# A nanobody interface on a PemK/MazF family toxin

The surface covered by the binder comprises a short strand, the loops around it and part of a nearby helix. It belongs to a type II toxin-antitoxin system PemK/MazF family toxin from a Deltaproteobacteria bacterium.

Target sequence: MPVGVPRRWHVYVVDREPRVGTKPGKQRPCLAIQPVEFGEAGLRSTVVLPTTTRLVRGEAFPLRVRVPAGVCRLAKDSDILIDQILARDNDLFRKDLGILPEGLQQEVRSALTEFLDLA

Starting nanobody: EVQLQASGGGLVQAGGSLRLSCAASRSIDSLRTMGWYRQAPGKQRELVASIYSNGVLDYPDSVKGRFAISRDNAENTVYLQMNSLKPEDTAVYYCNTRDRSQRLFWGQGTQVTVSS

Residues are numbered sequentially along each chain, without an antibody numbering scheme. All structures and changes in binding come from computation, and none from experiment. Each trial alters the working design, the best so far, and its swaps are carried forward only if predicted binding improves.

## The helix and the patch around Pro68

In trial 1, N54A with N96R is predicted to reduce affinity. The binder's Asn54, in CDR2, hydrogen-bonds to the target's Gln106, while Asn96 in CDR3 only grazes the target's Pro68. Alanine cannot make that bond and arginine adds bulk, but the variant has no reliable docking, and neither swap can be singled out.

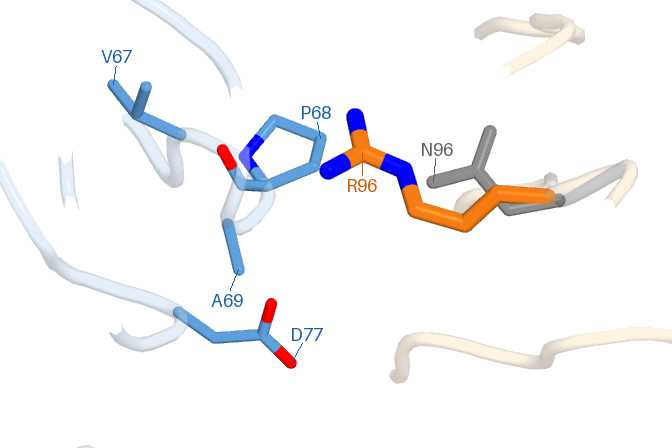
N96R overlaid on the earlier pose near Pro68 and Asp77, with the old side chain gray, the new one orange and target residues blue. Throughout, dashed lines are the polar contacts of just the one model drawn; the discussion ignores those that don't recur across predictions.

Trial 2, Y52N, impairs predicted binding. The binder's Tyr52 lies on the target helix at Gly103 and hydrogen-bonds to the backbone of the target's Leu104. With asparagine the placement becomes uncertain, probably because it lacks the ring's breadth and reach.

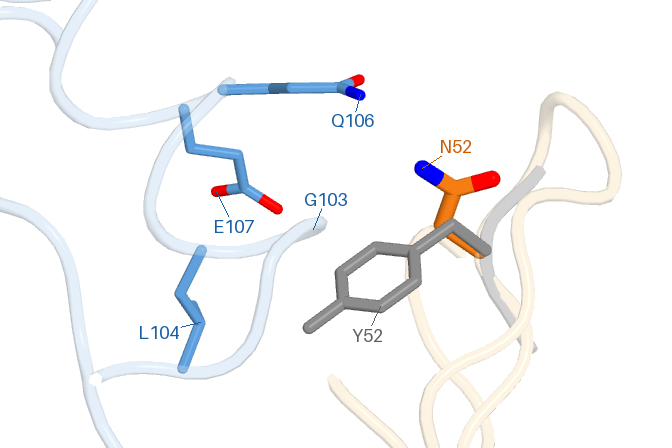
Y52N overlaid on the earlier pose beside target Gly103, Leu104 and Glu107.

For L104A, in trial 3, computed binding is lower. The binder's Leu104, in CDR3, nestles against the target's Arg66, Pro68 and Asp77. Alanine would leave much of this space empty, and no dependable pose emerges.

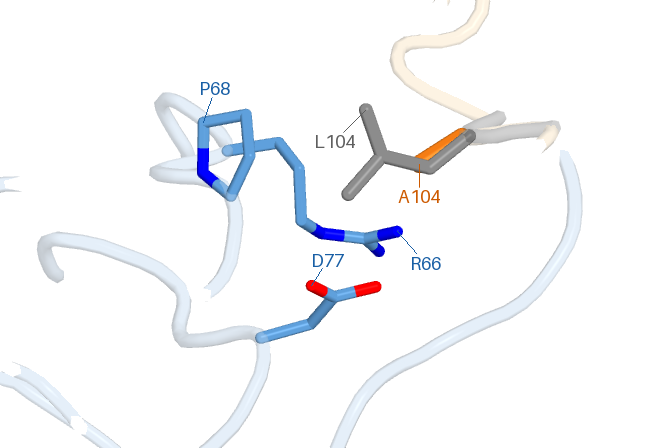
L104A beside target Arg66, Pro68 and Asp77.

Given L104Y in trial 4, the binder is expected to bind worse. Tyrosine offers more surface than the leucine it replaces, yet the complex is again unresolved. The patch seems to need a particular shape as well as sufficient volume.

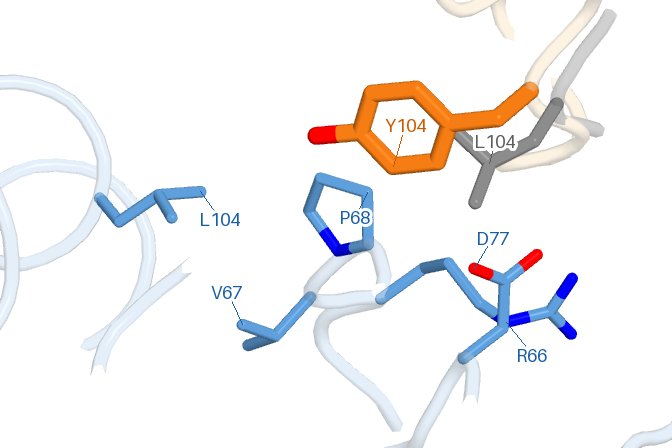
L104Y beside target Arg66, Val67, Pro68 and Asp77.

Trial 5 combines V56L with L104F and is predicted to weaken affinity. The binder's Val56, in CDR2, only brushes the target's Gly103 and Gln106. The uncertain pose is consistent with rings fitting poorly at binder position 104, although the larger residue at 56 could also be responsible.

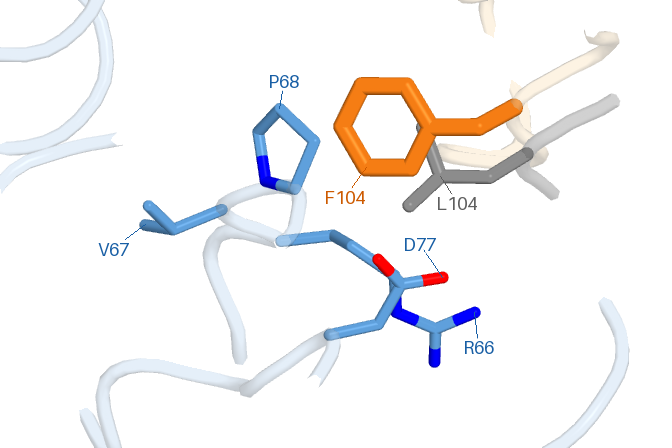
L104F beside target Arg66, Val67, Pro68 and Asp77.

## Polar contacts along the helix and strand

Trial 6, D58S, diminishes modelled binding. The binder's Asp58 sits against the target's Pro101 and Glu102 and hydrogen-bonds to the backbone of Glu102 and Gly103. A carboxylate suits the exposed amide groups at the start of a helix. Serine, shorter and neutral, yields no trustworthy pose.

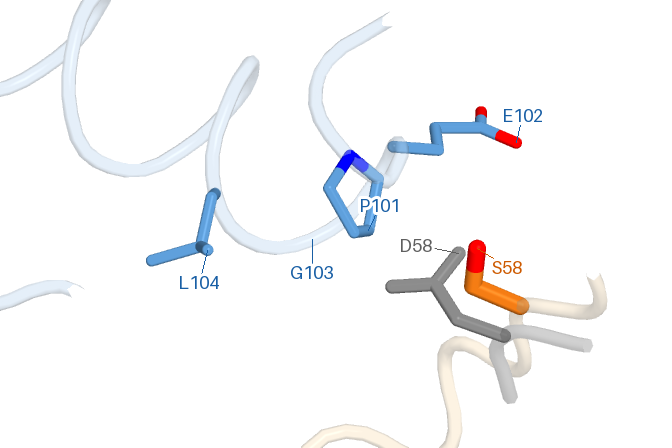
D58S beside target Pro101, Glu102 and Gly103.

For L57K with Q102N, in trial 7, predicted binding falls. The binder's Leu57 has no stable contact, whereas its Gln102, in CDR3, lies against the target's Arg66 and hydrogen-bonds with it, including to its backbone. Asparagine may be too short, but the pose is unreliable and the added lysine confounds the comparison.

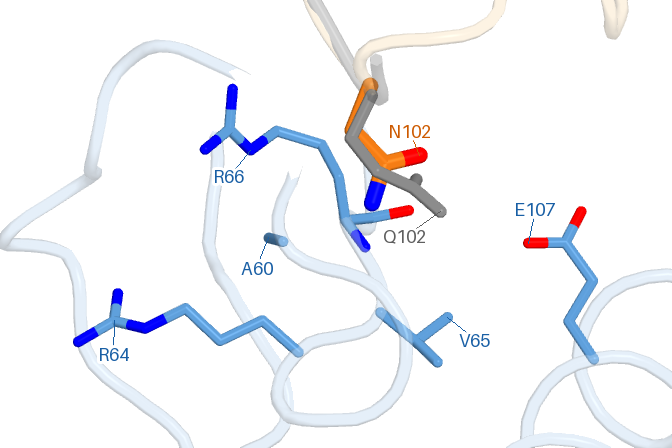
Q102N beside target Val65, Arg66 and Glu107.

With N54D in trial 8, the binder is predicted to bind less well. Aspartate keeps the size of the asparagine that bonds to the target's Gln106, but exchanges a hydrogen-bond donor for a negative charge. The docking becomes doubtful, suggesting that the neutral amide matters.

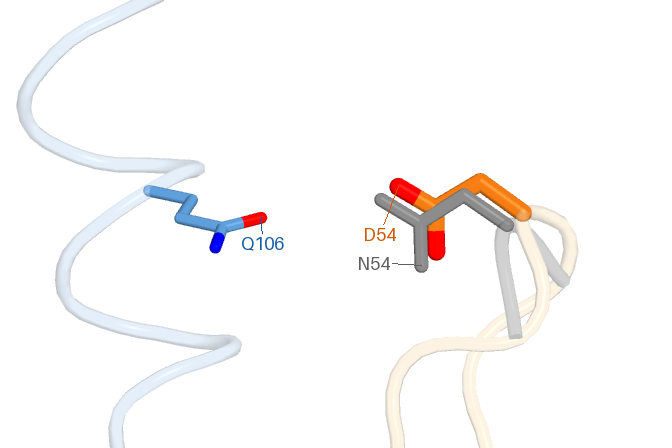
N54D beside target Gln106.

Trial 9, D58Q, is predicted to lower affinity. Glutamine is longer than the binder's Asp58 and uncharged, and gives no settled arrangement at the target's Glu102 and Gly103. Together with the serine result, this suggests that polarity alone cannot replace a short acidic side chain.

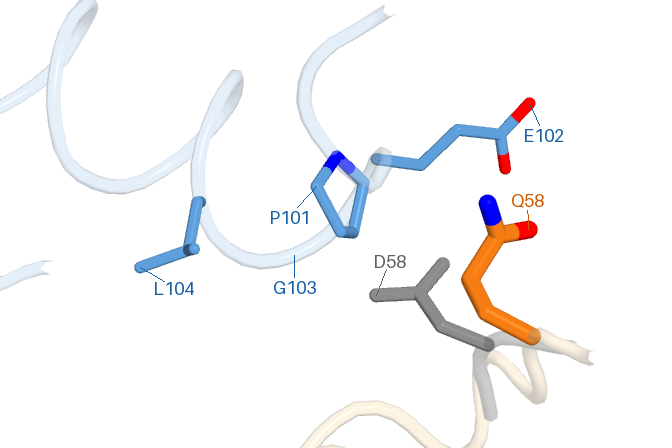
D58Q beside target Pro101, Glu102 and Gly103.

## CDR3 and the region around Arg66

Trial 10, R100Y, worsens computed binding. The binder's Arg100 makes only glancing contact with the target's Glu59, yet with tyrosine the nanobody cannot be placed reliably. A lost electrostatic attraction is possible, but so little contact does not explain the result.

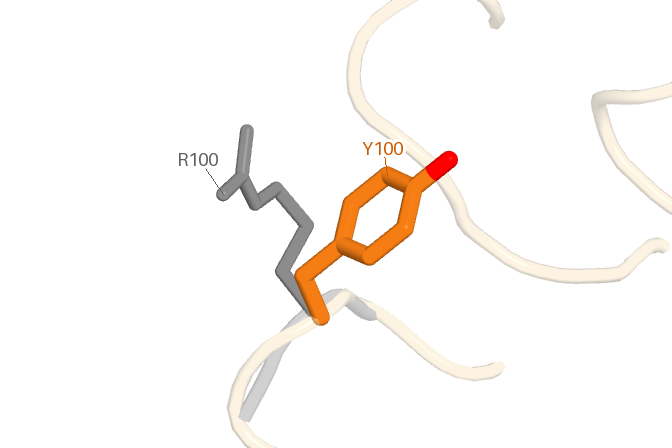
R100Y overlaid on the earlier pose, with no target residue close enough to be drawn.

For R103N, in trial 11, predicted binding is higher, and the swap enters the working design. The binder's Arg103 only skims the target's Arg66, and asparagine stays similarly peripheral, near Gly58 and Arg66. However, the binder's neighbouring Gln102 gains packing against the target's Val65 and a hydrogen bond to the backbone of Arg64. A smaller, neutral residue may let the loop settle closer to this positively charged strand.

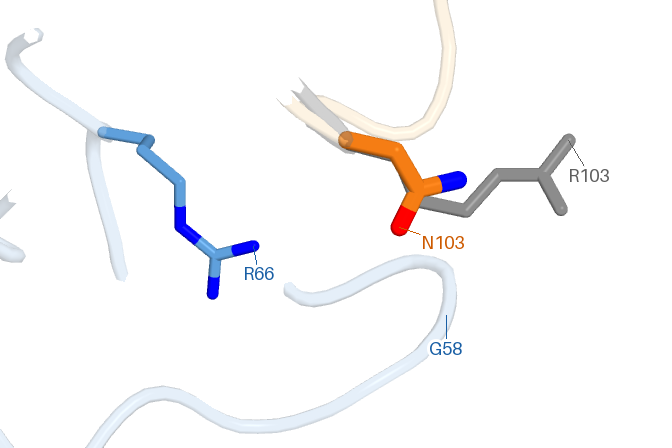
R103N beside target Gly58 and Arg66.

Given R98K in trial 12, the binder is expected to bind better, and this swap is also retained. Lysine preserves the arginine's packing against the target's Arg66 and its salt bridge to Glu107, and adds a hydrogen bond to the Arg66 backbone. The compact charged tip apparently fits well between strand and helix.

Elsewhere, the binder's Tyr52 gains a hydrogen bond to the target's Glu107, and its Arg32 comes to rest against the same residue. The binder's Leu47 regains its starting contact with the target's Pro101, while Gln102 loses its bond to the target's Arg64.

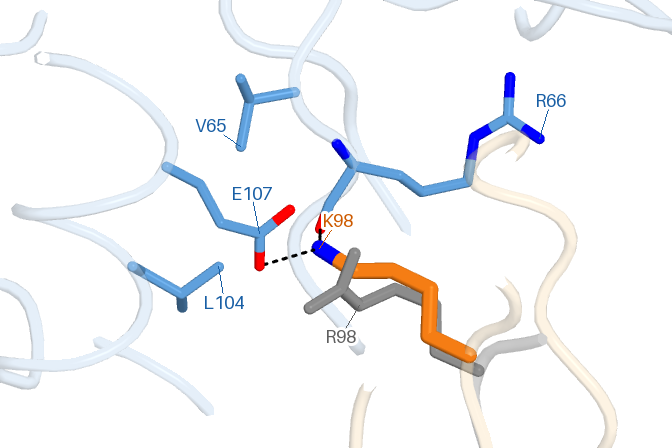
R98K beside target Val65, Arg66 and Glu107.

## CDR1 and the region around Glu107

Trial 13 pairs R32D with L57I and is predicted to enhance affinity, so both swaps are carried forward. The contacts do not explain the gain. The binder's Asp32, in CDR1, replaces the arginine's packing with a negative charge close to the target's acidic Glu107, and Ile57, like leucine, has no stable contact. Neither swap can be credited alone.

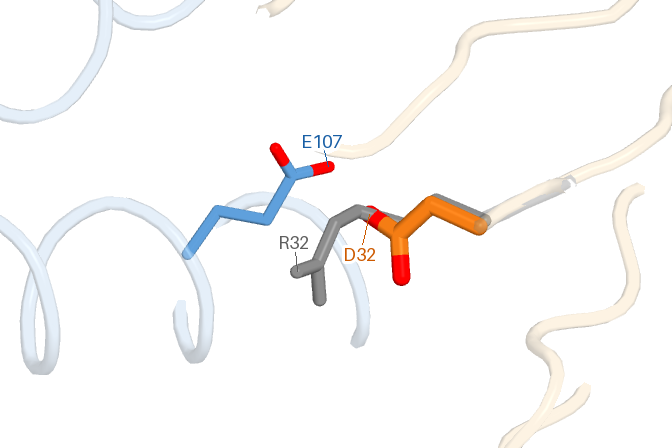
R32D beside target Glu107.

Trial 14, D32I, leaves predicted binding about the same, and aspartate stays. Isoleucine removes the like-charge pairing and rests against the target's Glu107. That such different side chains perform similarly suggests a tolerant position on the binder.

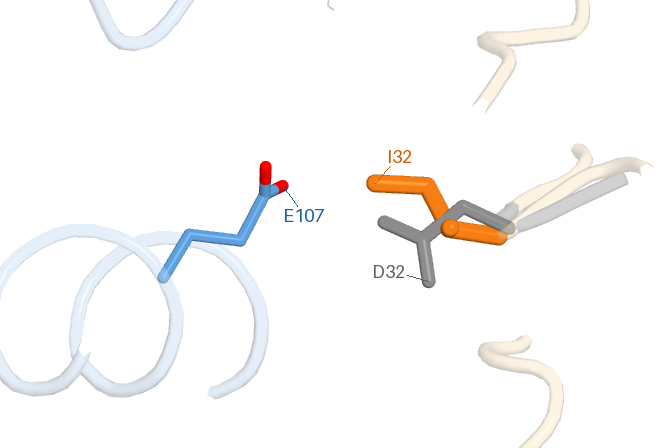
D32I beside target Glu107.

## CDR3 along the target's loops and strand

For S101W, in trial 15, modelled binding is lower. The binder's Ser101 lies against the target's Glu59 and hydrogen-bonds to it, while its backbone pairs with that of Ala60. Tryptophan keeps the packing and backbone pairing but loses the bond to Glu59, which probably accounts for the decline.

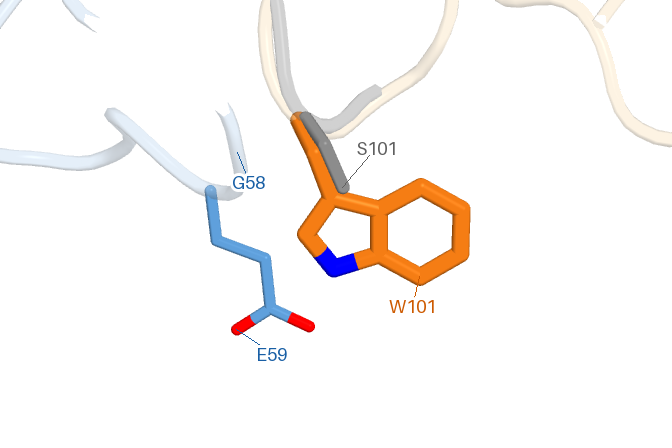
S101W beside target Gly58 and Glu59.

With N103W in trial 16, the binder is predicted to bind far worse. Where asparagine lightly touches the target's Gly58 and Arg66, tryptophan adds only a marginal contact with Arg57. Meanwhile, the binder's Ser101 loses its packing against the target's Glu59 and its backbone bond to Ala60. Bulk here, whether arginine or tryptophan, seems to disturb the neighbouring residues.

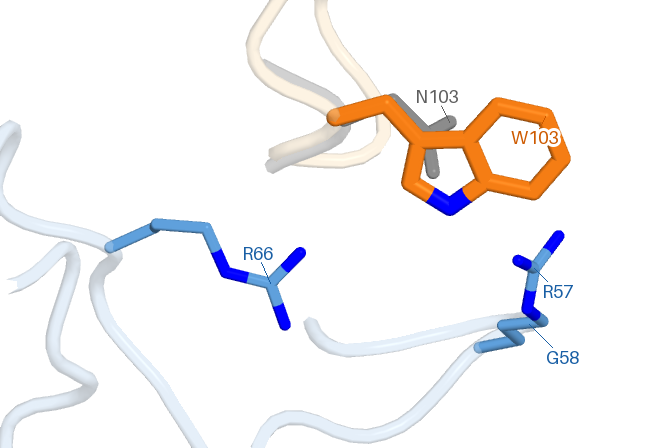
N103W beside target Arg57, Gly58 and Arg66.

Trial 17, Q102L, is predicted to reduce affinity sharply. The binder's Gln102 now fits against the target's Ala60, Val65 and Arg66, and its side chain hydrogen-bonds to the Arg66 backbone and Glu107. Leucine keeps only the main-chain bond to Arg66 and packs against Phe61 instead. The binder's Lys98 also loses its packing against Arg66, and Ser101 its bond to Ala60. The amide thus appears to organise the surrounding loop.

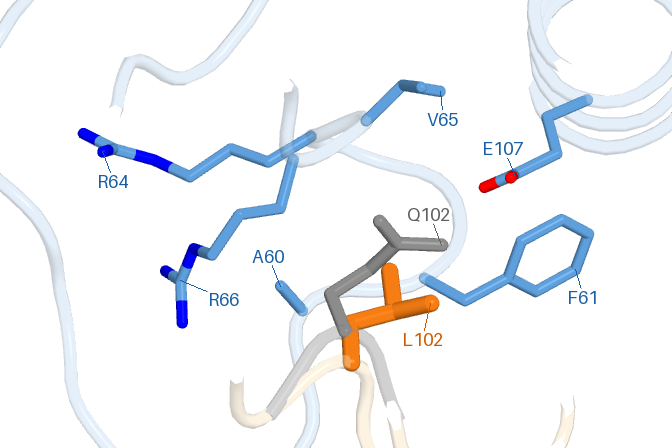
Q102L beside target Phe61, Val65, Arg66 and Glu107.

Trial 18, R100M with Q102R, greatly impairs predicted binding. Binder position 100 remains marginal, brushing the target's Glu59 instead of Phe61. The binder's Arg102 forms a salt bridge to the target's Glu107 but gives up the glutamine's packing and bonds to Arg66, and Ser101 again detaches from Ala60. The salt bridge seems poor compensation, although the methionine may contribute to the loss.

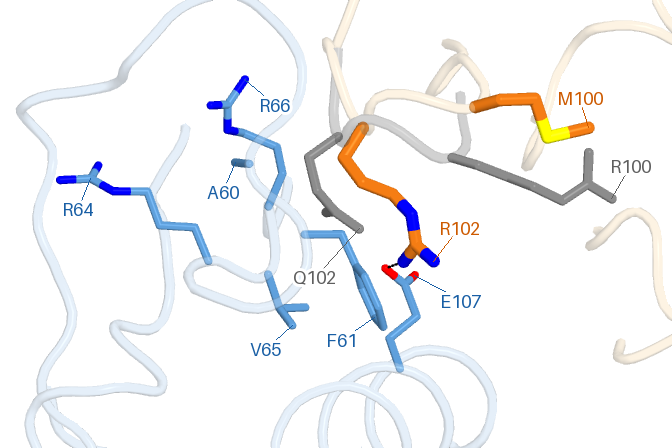
Q102R and R100M near target Ala60, Phe61, Arg66 and Glu107.

For N96R alone, in trial 19, computed binding is far lower. The binder's Asn96 scarcely meets the target's Pro68, yet arginine leaves no credible pose, perhaps because there is too little room. This swap may also have contributed to the decline in trial 1.

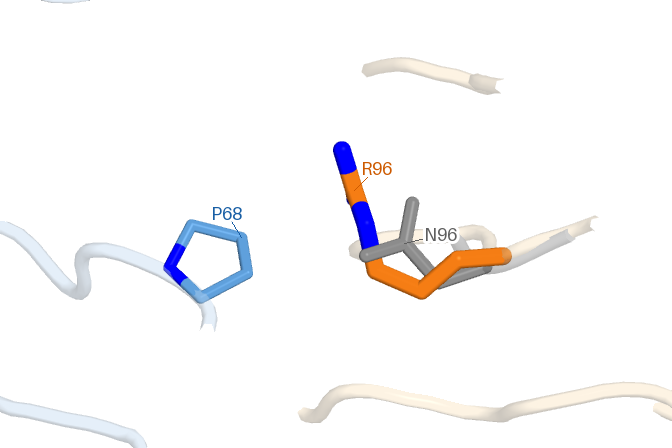
N96R beside target Pro68.

## The interface as a whole

The best design is the one from trial 13, carrying R32D, L57I, R98K and R103N. It is predicted to bind far better than the starting nanobody, and its interface is modelled with confidence.

Final nanobody: EVQLQASGGGLVQAGGSLRLSCAASRSIDSLDTMGWYRQAPGKQRELVASIYSNGVIDYPDSVKGRFAISRDNAENTVYLQMNSLKPEDTAVYYCNTKDRSQNLFWGQGTQVTVSS

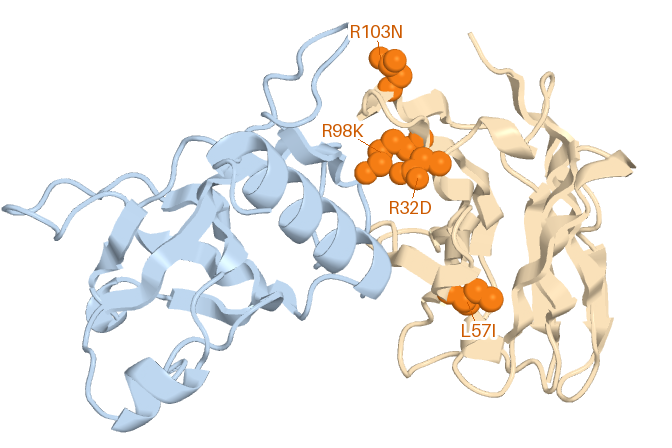
The final complex, with the target pale blue, the binder pale orange and side chains that differ from the start as orange spheres.

The binder's framework supplies contacts that no trial tests. Tyr37 and Trp106 cover the target's Pro68, while Gln44 and Leu47 hydrogen-bond to the target backbone at Arg73 and Gly70, respectively.

Along the target's strand and loops, the predictions favor a closely fitted CDR3. Lysine at binder position 98 and glutamine at 102 each link the target's Arg66 backbone to Glu107. A small hydroxyl at 101 serves the target's Glu59, leucine at 104 fits against Pro68, and a modest neutral residue at 103 appears to let the loop seat. On the helix, they favor tyrosine at binder position 52, a neutral amide at 54 and aspartate at 58, while position 32 accepts either aspartate or isoleucine.

The predictions disfavor arginine at binder position 96, aromatic bulk at 100, 101, 103 and 104, and alanine at 104. They especially disfavor trading away the hydrogen bonds of Gln102 or crowding the loop beside it.